# Mutating a nanobody against a Rhizobium RelE/ParE family toxin

The target is a type II toxin-antitoxin system RelE/ParE family toxin from Rhizobium.

Target sequence: MVAYRFYARADEAQDKIWSDTVEASGEKPADACILGLHAYLQRLCRDRLIWRRLPQRLAVQRSAYIGRYEHHYVFLREFDSGDLGVMSVLQNV

Starting nanobody, numbered sequentially rather than by an antibody scheme: QVQLQESGGGLVQAGGSLRLSCAASGRTSSIYIMGWFRQAPGKEREFVAAVLWSSGATYNADSVKGRFTISRDNAKNTVSLQMNSLKPEDTAVYYCAALTKDSSTGIYWPYWGQGTQVTVSS

Predicted structure:
Amino acid sequence: MVAYRFYARADEAQDKIWSDTVEASGEKPADACILGLHAYLQRLCRDRLIWRRLPQRLAVQRSAYIGRYEHHYVFLREFDSGDLGVMSVLQNV
Amino acid sequence: QVQLQESGGGLVQAGGSLRLSCAASGRTSSIYIMGWFRQAPGKEREFVAAVLWSSGATYNADSVKGRFTISRDNAKNTVSLQMNSLKPEDTAVYYCAALTKDSSTGIYWPYWGQGTQVTVSS
Repeated sequence: MVAYRFYARADEAQDKIWSDTVEASGEKPADACILGLHAYLQRLCRDRLIWRRLPQRLAVQRSAYIGRYEHHYVFLREFDSGDLGVMSVLQNV
Repeated sequence: QVQLQESGGGLVQAGGSLRLSCAASGRTSSIYIMGWFRQAPGKEREFVAAVLWSSGATYNADSVKGRFTISRDNAKNTVSLQMNSLKPEDTAVYYCAALTKDSSTGIYWPYWGQGTQVTVSS
């Protein structure tokens, strides 16, 4: 089974997304967004076929990918172990 | 640092119900999300449901929506999974898992229970 790990920047982004969403829409939408993000990441861990490769010239890492969950872009890498690394999360407002 | 223990598994007829429970102990103040996962024989472990620890907000996988309900009791540090309208395809080992904001490990869902078997006979 493939696991996922957050980089420090992705952890920080998750906290900011929550607080920004609370301010914009309230706590219930913010909570739902976080839970949905983690459910999406678990889906990615189950199905490599949905991983979208980041263009090589834009990649920071050799095995870099991009995902989208609702209003967020998720920047990903694959570790040599096969684990999924979550490098950053950007909110698409 | 977080220990999880599942209970409530067993054998049940199709259409029946079971309630799973998971007790958390240890450094429980760091818990961010608790969830249930399952693994059927020969298959990958899959997400079932999650609850945000602070608010009790929930999220269910599509395959169990309308049939399973996750809930938490912060006073007892427990999370439960009420499973109704059970089908043979729900047969699996069910795992309780905890996701913490303490990112010293960098691994999300670092804590897992031992699993409890659920068998749904037709």

All structures and binding effects described here are predicted by computer, and none is measured in a laboratory.

## Step 1: Leu52Ala/Tyr59Phe/Gly106Arg/Pro110Ala

With Leu52Ala/Tyr59Phe/Gly106Arg/Pro110Ala, the modelled interaction gets much stronger, and this design becomes the incumbent, the best so far and the basis for further mutations. In CDR3, Arg106 keeps glycine's backbone hydrogen bond to target Phe6 and adds packing against target Phe6, Ala8 and Asp11. In CDR2, Ala52 still touches target Asp31 but no longer Leu35, while Phe59 covers the same patch as the tyrosine. Binder position 110 makes no lasting contact in either form.

Elsewhere, binder Tyr32 gains a hydrogen bond to target Asp31, and binder Lys101 loses its salt bridge to target Asp15. The arginine's added surface is a plausible source of the gain, but it is not tested alone.

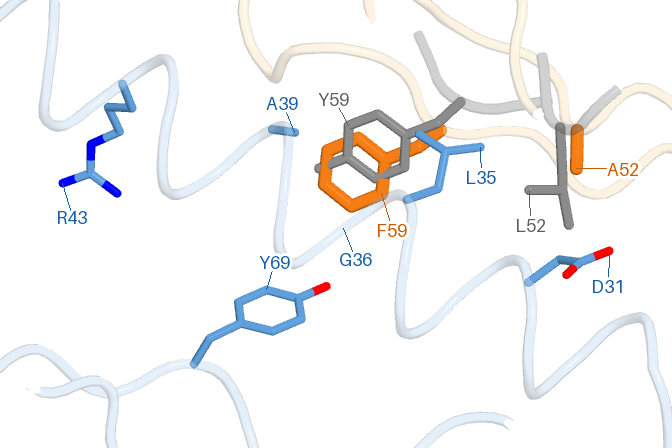
Tyr59Phe and Leu52Ala, with old side chains in gray, new ones in orange, and target residues including Asp31, Leu35, Gly36 and Ala39 in blue. In every panel, a dashed line is a polar contact in that particular model; the text goes by what most predictions agree on, which may be fewer bonds.

## Step 2: Phe59Tyr

Phe59Tyr ranks about level with the incumbent, which keeps Phe59. Either ring lies against target Leu35, Gly36 and Ala39, a nonpolar stretch of helix. The hydroxyl seems to matter little, which suggests that the gain in step 1 comes from the other mutations.

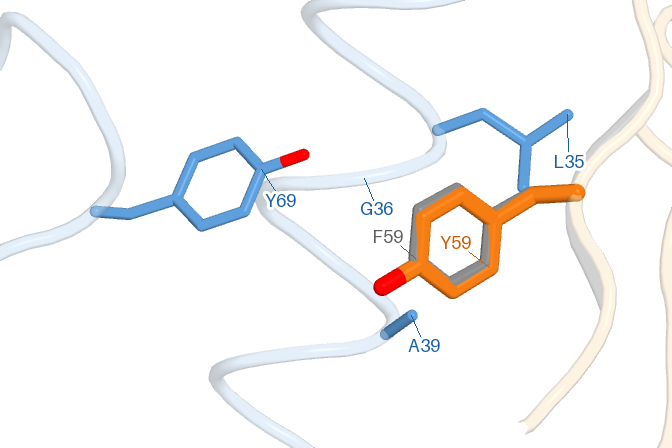
Phe59Tyr beside target Leu35, Gly36, Ala39 and Tyr69.

## Step 3: Tyr32Asn/Leu99Gln/Lys101Tyr/Tyr108Thr

Tyr32Asn/Leu99Gln/Lys101Tyr/Tyr108Thr scores far below the incumbent and is dropped. The variant cannot be placed reliably on the target, so only the old contacts offer clues. Binder Tyr108 lies against target Tyr4, Phe6 and His38 and hydrogen bonds to Asp11 and Gln14. Binder Leu99 also meets target His38, and binder Tyr32 meets target Asp31 and Ile34. Replacing all three with polar, nonaromatic residues probably removes too much packing.

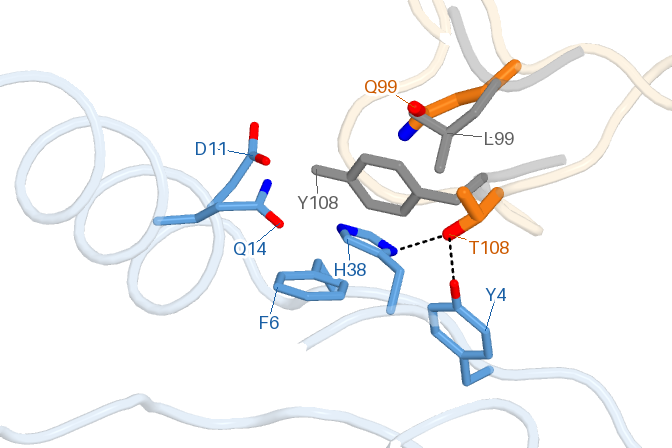
Tyr108Thr and Leu99Gln with target Tyr4, Phe6, Asp11, Gln14 and His38.

## Step 4: Tyr32Ala/Val51Ile/Ala52Gly/Leu99Met

Tyr32Ala/Val51Ile/Ala52Gly/Leu99Met comes out far behind in the prediction, and the incumbent stays. No dependable binding geometry emerges. Ala32 and Gly52 strip away binder side chains that touch target Asp31, and glycine may also loosen CDR2. The changes at binder positions 51 and 99 are chemically milder, but cannot be cleared of blame.

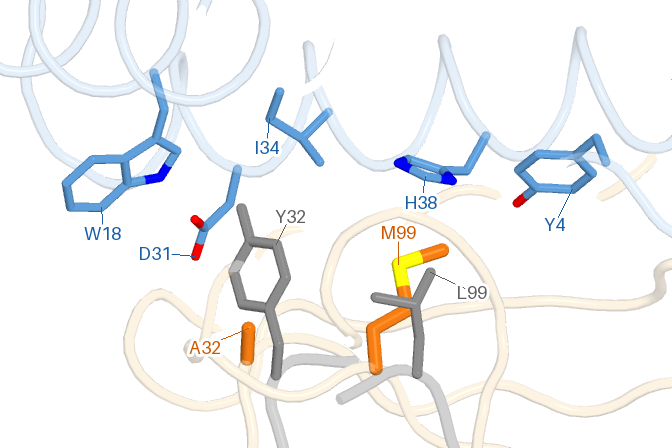
Tyr32Ala and Leu99Met with target Tyr4, Trp18, Asp31, Ile34 and His38.

## Step 5: Leu99Trp

Leu99Trp is computed to be favorable and is carried forward. Leucine at this CDR3 position touches only target His38, whereas tryptophan spans both Ile34 and His38, a helical turn apart. The broad indole probably covers this face of the helix more fully. The gain comes despite some losses, including the contact of binder Tyr32 with target Ile34 and the hydrogen bond from binder Trp109 to target Tyr4.

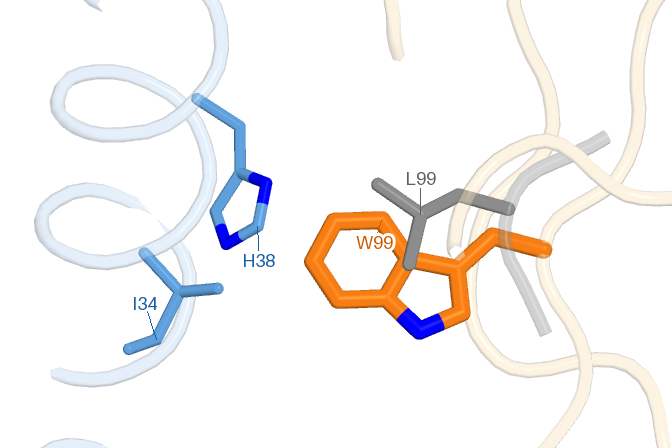
Leu99Trp next to target Ile34 and His38.

## Step 6: Ser55Gly/Gly56Asp/Ala57Ser/Asp102Asn

After Ser55Gly/Gly56Asp/Ala57Ser/Asp102Asn, the modelled interaction gets much weaker, so none of these is kept. Binder Ser55 rests against target Glu27 and Lys28 and hydrogen bonds to Asp31, all of which glycine gives up. Binder Ser57 trades alanine's packing on target Lys28, Asp31 and Ala32 for a hydrogen bond to the Lys28 backbone. Binder Asp56 and Asn102 find no stable partner. The likely problem is that CDR2 loses its close fit at the start of the helix.

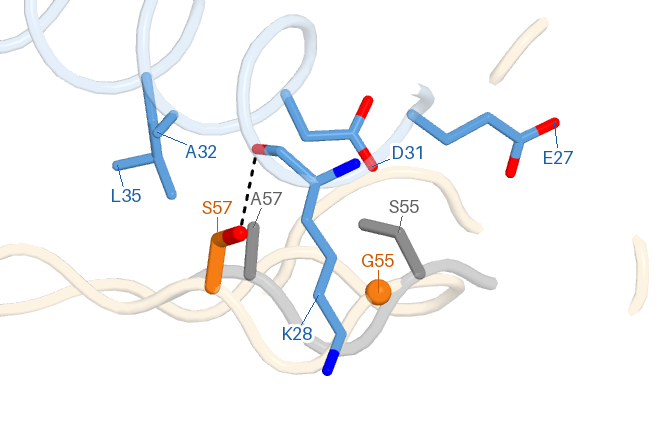
Ala57Ser and Ser55Gly with target Glu27, Lys28, Asp31, Ala32 and Leu35.

## Step 7: Tyr32Trp/Ala50Tyr/Ser55Tyr/Tyr108Ser

Tyr32Trp/Ala50Tyr/Ser55Tyr/Tyr108Ser ranks far worse and is discarded. With no trustworthy model of the complex, any explanation is tentative. Serine is too small to replace binder Tyr108 against target Tyr4, Phe6 and His38, and the new tyrosines may crowd CDR2 where small residues sit near target Leu35 and Asp31.

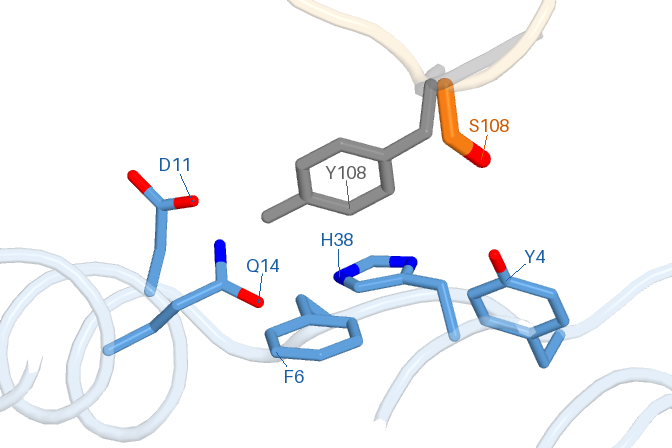
Tyr108Ser, with the variant laid onto the earlier design's pose, near target Tyr4, Phe6, Asp11, Gln14 and His38.

## Step 8: Ile33Ala

Ile33Ala scores above the incumbent and replaces it. The CDR1 isoleucine presses on target Leu35, which alanine only grazes, but binder Ala50 and Trp99 now both reach that leucine. A reasonable reading is that removing the branched side chain lets its neighbors settle onto the helix. Giving up a direct contact can pay when other residues make use of the space.

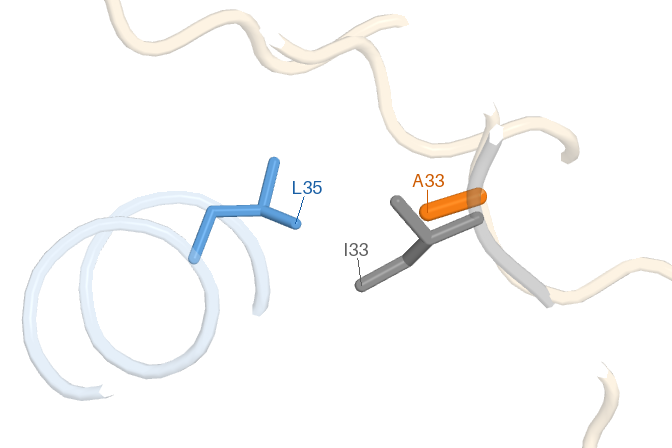
Ile33Ala beside target Leu35.

## Step 9: Ala57Asp/Phe59Tyr/Trp99Gln/Arg106Gln

Ala57Asp/Phe59Tyr/Trp99Gln/Arg106Gln is computed to be strongly unfavorable and is not kept. Its position on the target is uncertain. Glutamine is unlikely to match binder Trp99 across target Ile34, Leu35 and His38, and binder Asp57 would bring a negative charge close to target Asp31. Phe59Tyr is about neutral in step 2, making it a less likely cause. Binder Arg106 sits near the like-charged target Arg5 in the incumbent, but any relief from removing that charge does not rescue the set.

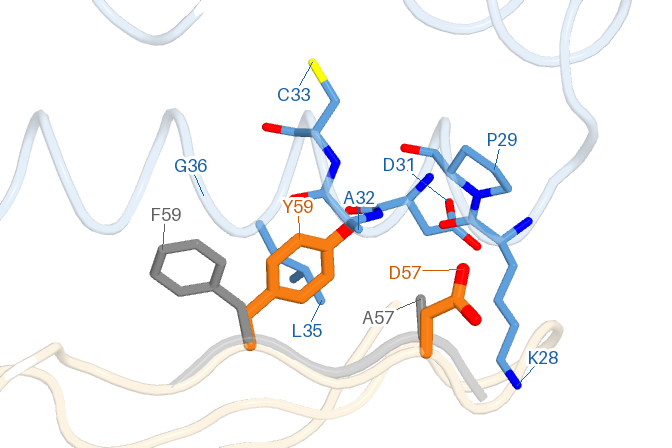
Phe59Tyr and Ala57Asp, with the variant laid onto the earlier design's pose, near target Lys28, Asp31, Ala32, Leu35 and Gly36.

## Step 10: Tyr32Phe/Ala50Leu/Ala52Pro/Ser104Phe

Tyr32Phe/Ala50Leu/Ala52Pro/Ser104Phe falls far behind in the prediction, leaving the incumbent in place. Binder Phe32, Leu50 and Pro52 all contact target Leu35, while binder Phe104 makes no consistent contact. Target Asp31, however, loses its hydrogen bonds from binder positions 32 and 55 and its packing with position 52. Proline or the bulkier leucine may displace CDR2, at a cost that extra nonpolar contact does not repay.

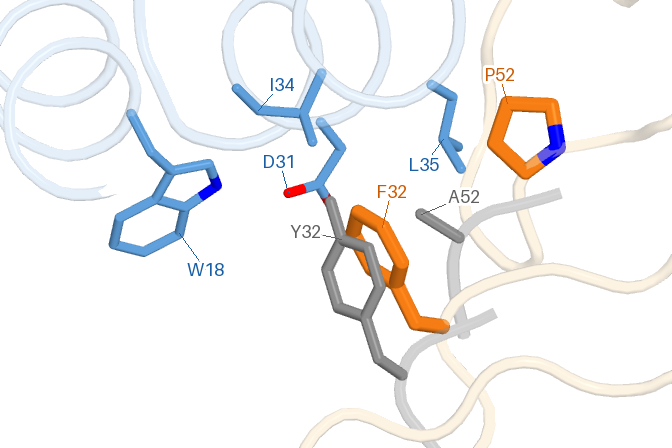
Tyr32Phe and Ala52Pro with target Trp18, Asp31, Ile34 and Leu35.

## Step 11: Ala52Tyr/Gly56Glu/Trp99Ile/Tyr108Val

Ala52Tyr/Gly56Glu/Trp99Ile/Tyr108Val scores far below the incumbent and is set aside. The prediction settles on no clear arrangement. Both CDR3 rings that touch target His38 become shorter, branched side chains, probably leaving gaps. Binder Tyr52 may also be too large for alanine's place beside target Asp31.

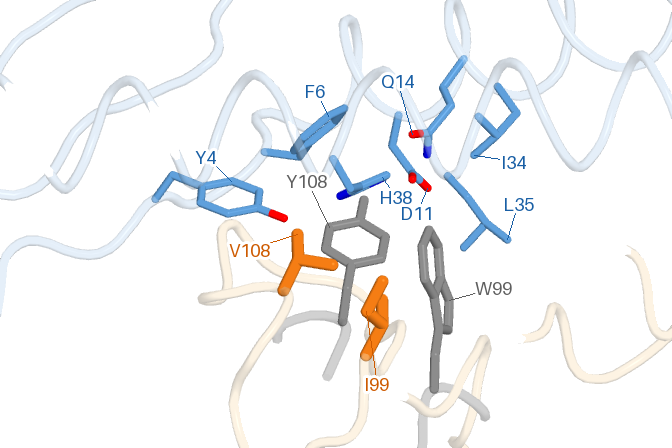
Tyr108Val and Trp99Ile among target residues including Tyr4, Phe6, Ile34, Leu35 and His38.

## Step 12: Ser55Thr

Ser55Thr leaves the ranking essentially unchanged, so Ser55 stays. Threonine preserves the hydrogen bond to target Asp31 and the contacts with Glu27 and Lys28, and adds packing on Asp31 without evident benefit. Either small hydroxyl side chain appears to suit the site.

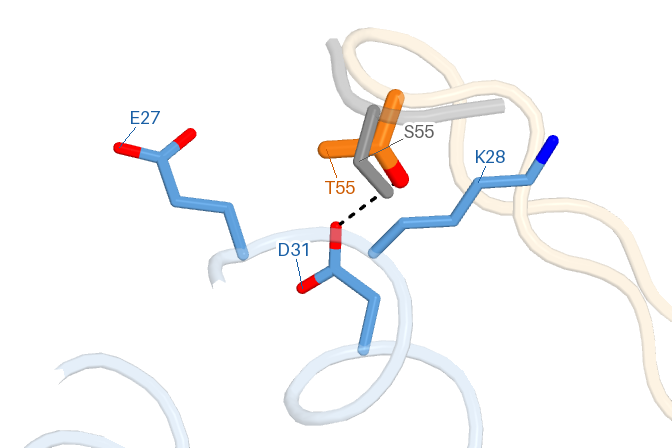
Ser55Thr with target Glu27, Lys28 and Asp31.

## Step 13: Tyr32Phe/Ala52Ile/Ser55Gly/Trp99His

With Tyr32Phe/Ala52Ile/Ser55Gly/Trp99His, the design ranks far worse, and the incumbent holds. There is no reliable complex to inspect. The mutations remove both binder hydroxyls that bond to target Asp31, add bulk beside it, and shrink the ring lying across target Ile34, Leu35 and His38. Any of these could contribute.

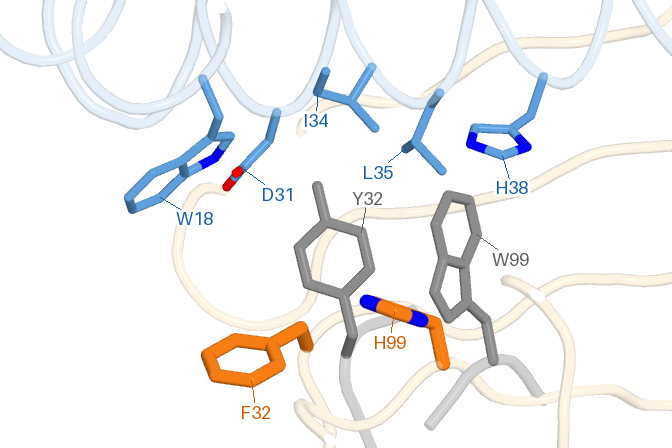
Tyr32Phe and Trp99His with target Trp18, Asp31, Ile34, Leu35 and His38.

## Step 14: Tyr108Arg

Tyr108Arg comes out about even in the prediction, and Tyr108 is retained. Arginine loses the ring's packing against target Tyr4 and Phe6, but still touches His38 and replaces the hydrogen bond to Asp11 with a salt bridge. These changes plausibly cancel out. Position 108 therefore need not be aromatic, although it may need a side chain long enough to reach those partners.

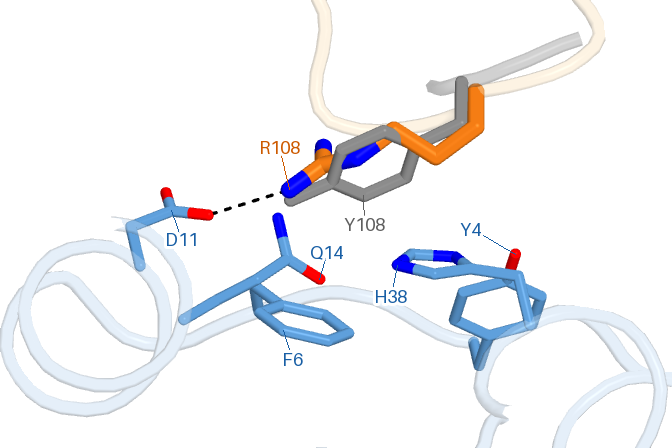
Tyr108Arg with target Tyr4, Phe6, Asp11, Gln14 and His38.

## Step 15: Ser104Thr

Ser104Thr scores about the same as the incumbent and is not adopted. This CDR3 serine only brushes target Asp11, and threonine makes no persistent contact, so there is apparently little to gain or lose.

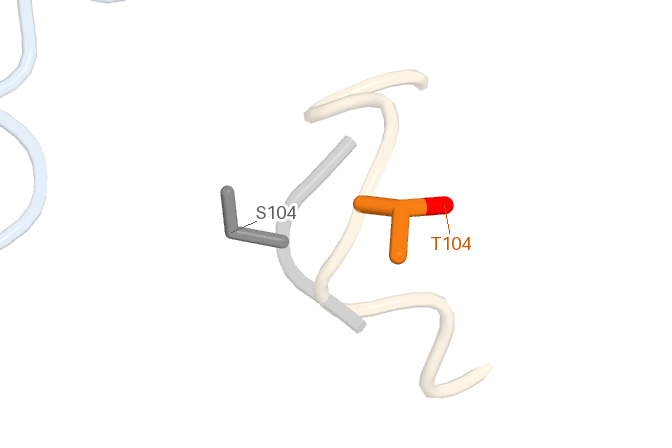
Ser104Thr, with the old binder laid onto the new pose and no target residue close enough to be drawn.

## Step 16: Tyr32Phe

Tyr32Phe alone is computed to be roughly neutral, and the incumbent keeps its tyrosine. Phenylalanine still leans on target Asp31 but cannot hydrogen bond to it. That bond thus looks dispensable, and this mutation by itself is unlikely to explain steps 10 and 13.

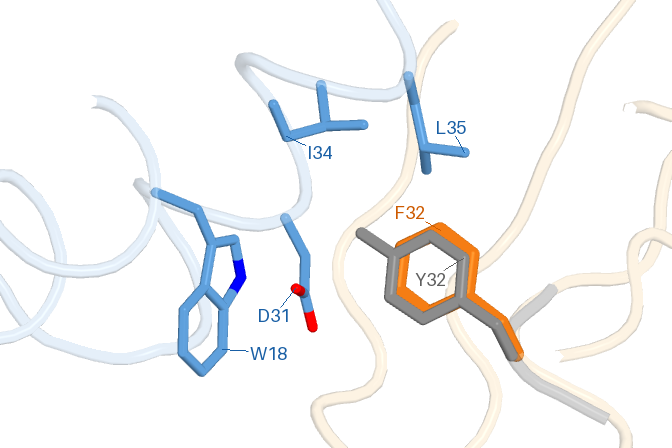
Tyr32Phe with target Trp18, Asp31, Ile34 and Leu35.

## Step 17: Tyr32Trp/Val51Tyr/Ile107Thr/Trp109Arg

Tyr32Trp/Val51Tyr/Ile107Thr/Trp109Arg comes out ahead in the prediction and becomes the incumbent. Binder Trp32 leaves target Asp31 and lies across Ile34, Leu35 and His38, a surface well suited to a large ring. Binder Arg109 packs against target Ala3, whereas the old tryptophan only skims target Gln42. Binder Tyr51 and Thr107 make just glancing contact.

Nearby, binder Ala52 picks up target Leu35, and binder Trp99 picks up target Ala39. Fuller coverage of the helix may explain the gain, though no single mutation can be credited. Tyr32Trp is also part of step 7, so a poorly ranked combination does not rule out each of its members.

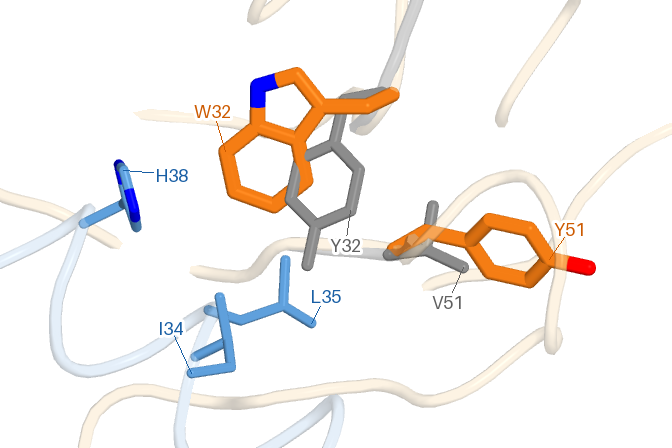
Tyr32Trp and Val51Tyr, with the old binder laid onto the new pose, near target Ile34, Leu35 and His38.

## Step 18: Ala52Ser/Ser55Trp/Gly56Leu/Tyr108Gly

Ala52Ser/Ser55Trp/Gly56Leu/Tyr108Gly ranks far worse and is dropped. The model offers no convincing placement. Glycine removes the binder ring that touches target Tyr4, Phe6 and His38 and bonds to Gln14, and it may loosen the backbone pairing with Tyr4. Binder Trp55 also replaces the small hydroxyl facing target Asp31, so both ends of the interface are probably disturbed.

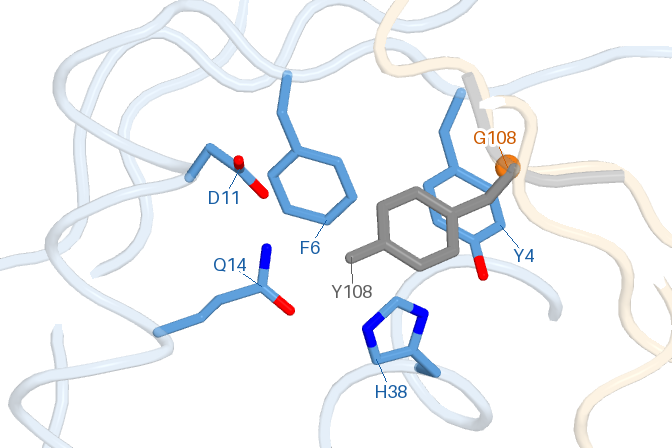
Tyr108Gly with target Tyr4, Phe6, Asp11, Gln14 and His38.

## Step 19: Ala57Val

Ala57Val makes the modelled interaction weaker, so Ala57 stays. Valine keeps the contacts with target Lys28 and Asp31 and adds Ala32, so the local contacts do not explain the drop. Farther away, binder Trp99 loses target Leu35, and binder Arg45 loses its backbone hydrogen bond to target Arg46 while their positive charges come close. The extra bulk may shift the whole nanobody.

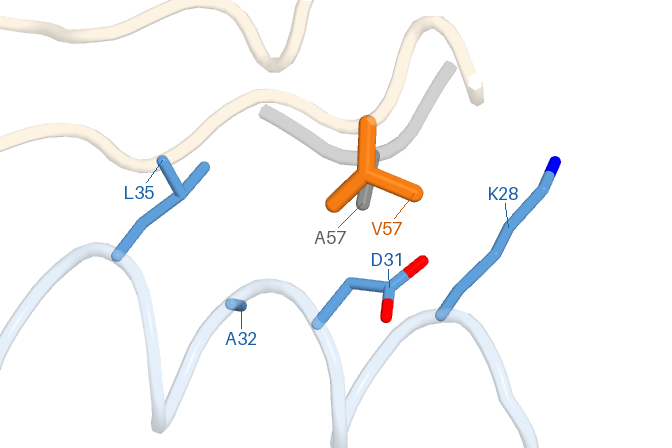
Ala57Val with target Lys28, Asp31, Ala32 and Leu35.

## The final design and what the predictions favor

The best design overall is the incumbent from step 17, which ranks far better than the start and has a confidently predicted interface. It carries Tyr32Trp/Ile33Ala/Val51Tyr/Leu52Ala/Tyr59Phe/Leu99Trp/Gly106Arg/Ile107Thr/Trp109Arg/Pro110Ala.

Final sequence: QVQLQESGGGLVQAGGSLRLSCAASGRTSSIWAMGWFRQAPGKEREFVAAYAWSSGATFNADSVKGRFTISRDNAKNTVSLQMNSLKPEDTAVYYCAAWTKDSSTRTYRAYWGQGTQVTVSS

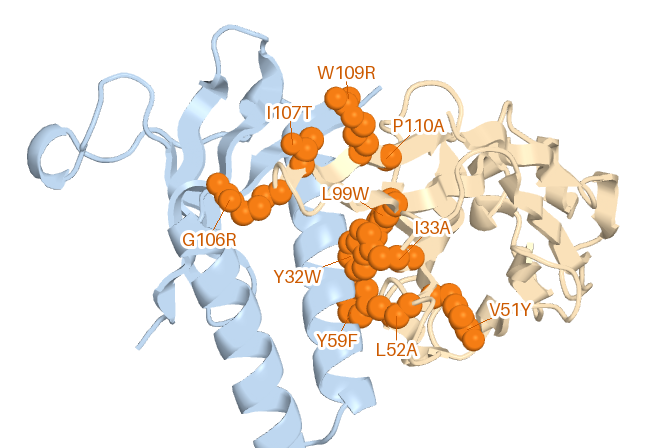
The whole final complex, with the target in pale blue, the binder in pale orange and side chains that differ from the start as orange spheres.

The predictions favor broad aromatic side chains along the target helix around Ile34, Leu35 and His38, with room to settle. The clearest evidence is for binder Trp99 and the small Ala33, each favorable as a single mutation. Binder Trp32 fits the pattern but arrives in a group, and either Phe or Tyr serves at position 59.

Near target Lys28 and Asp31, they favor a compact CDR2, with alanine at 52 and 57 and serine or threonine at 55 to hydrogen bond to the aspartate. At the target's N-terminal strand, binder Arg106 and Tyr108 pair through their backbones with target Phe6 and Tyr4 and add packing. Arginine is a comparable option at 108 in the one background tested.

The predictions argue against added bulk at binder position 57, where even valine is unfavorable. They also disfavor combinations that shorten 108, replace Trp99 with something smaller, remove the small hydroxyl side chain at 55 or crowd CDR2, although the separate cost of each of those changes remains unknown.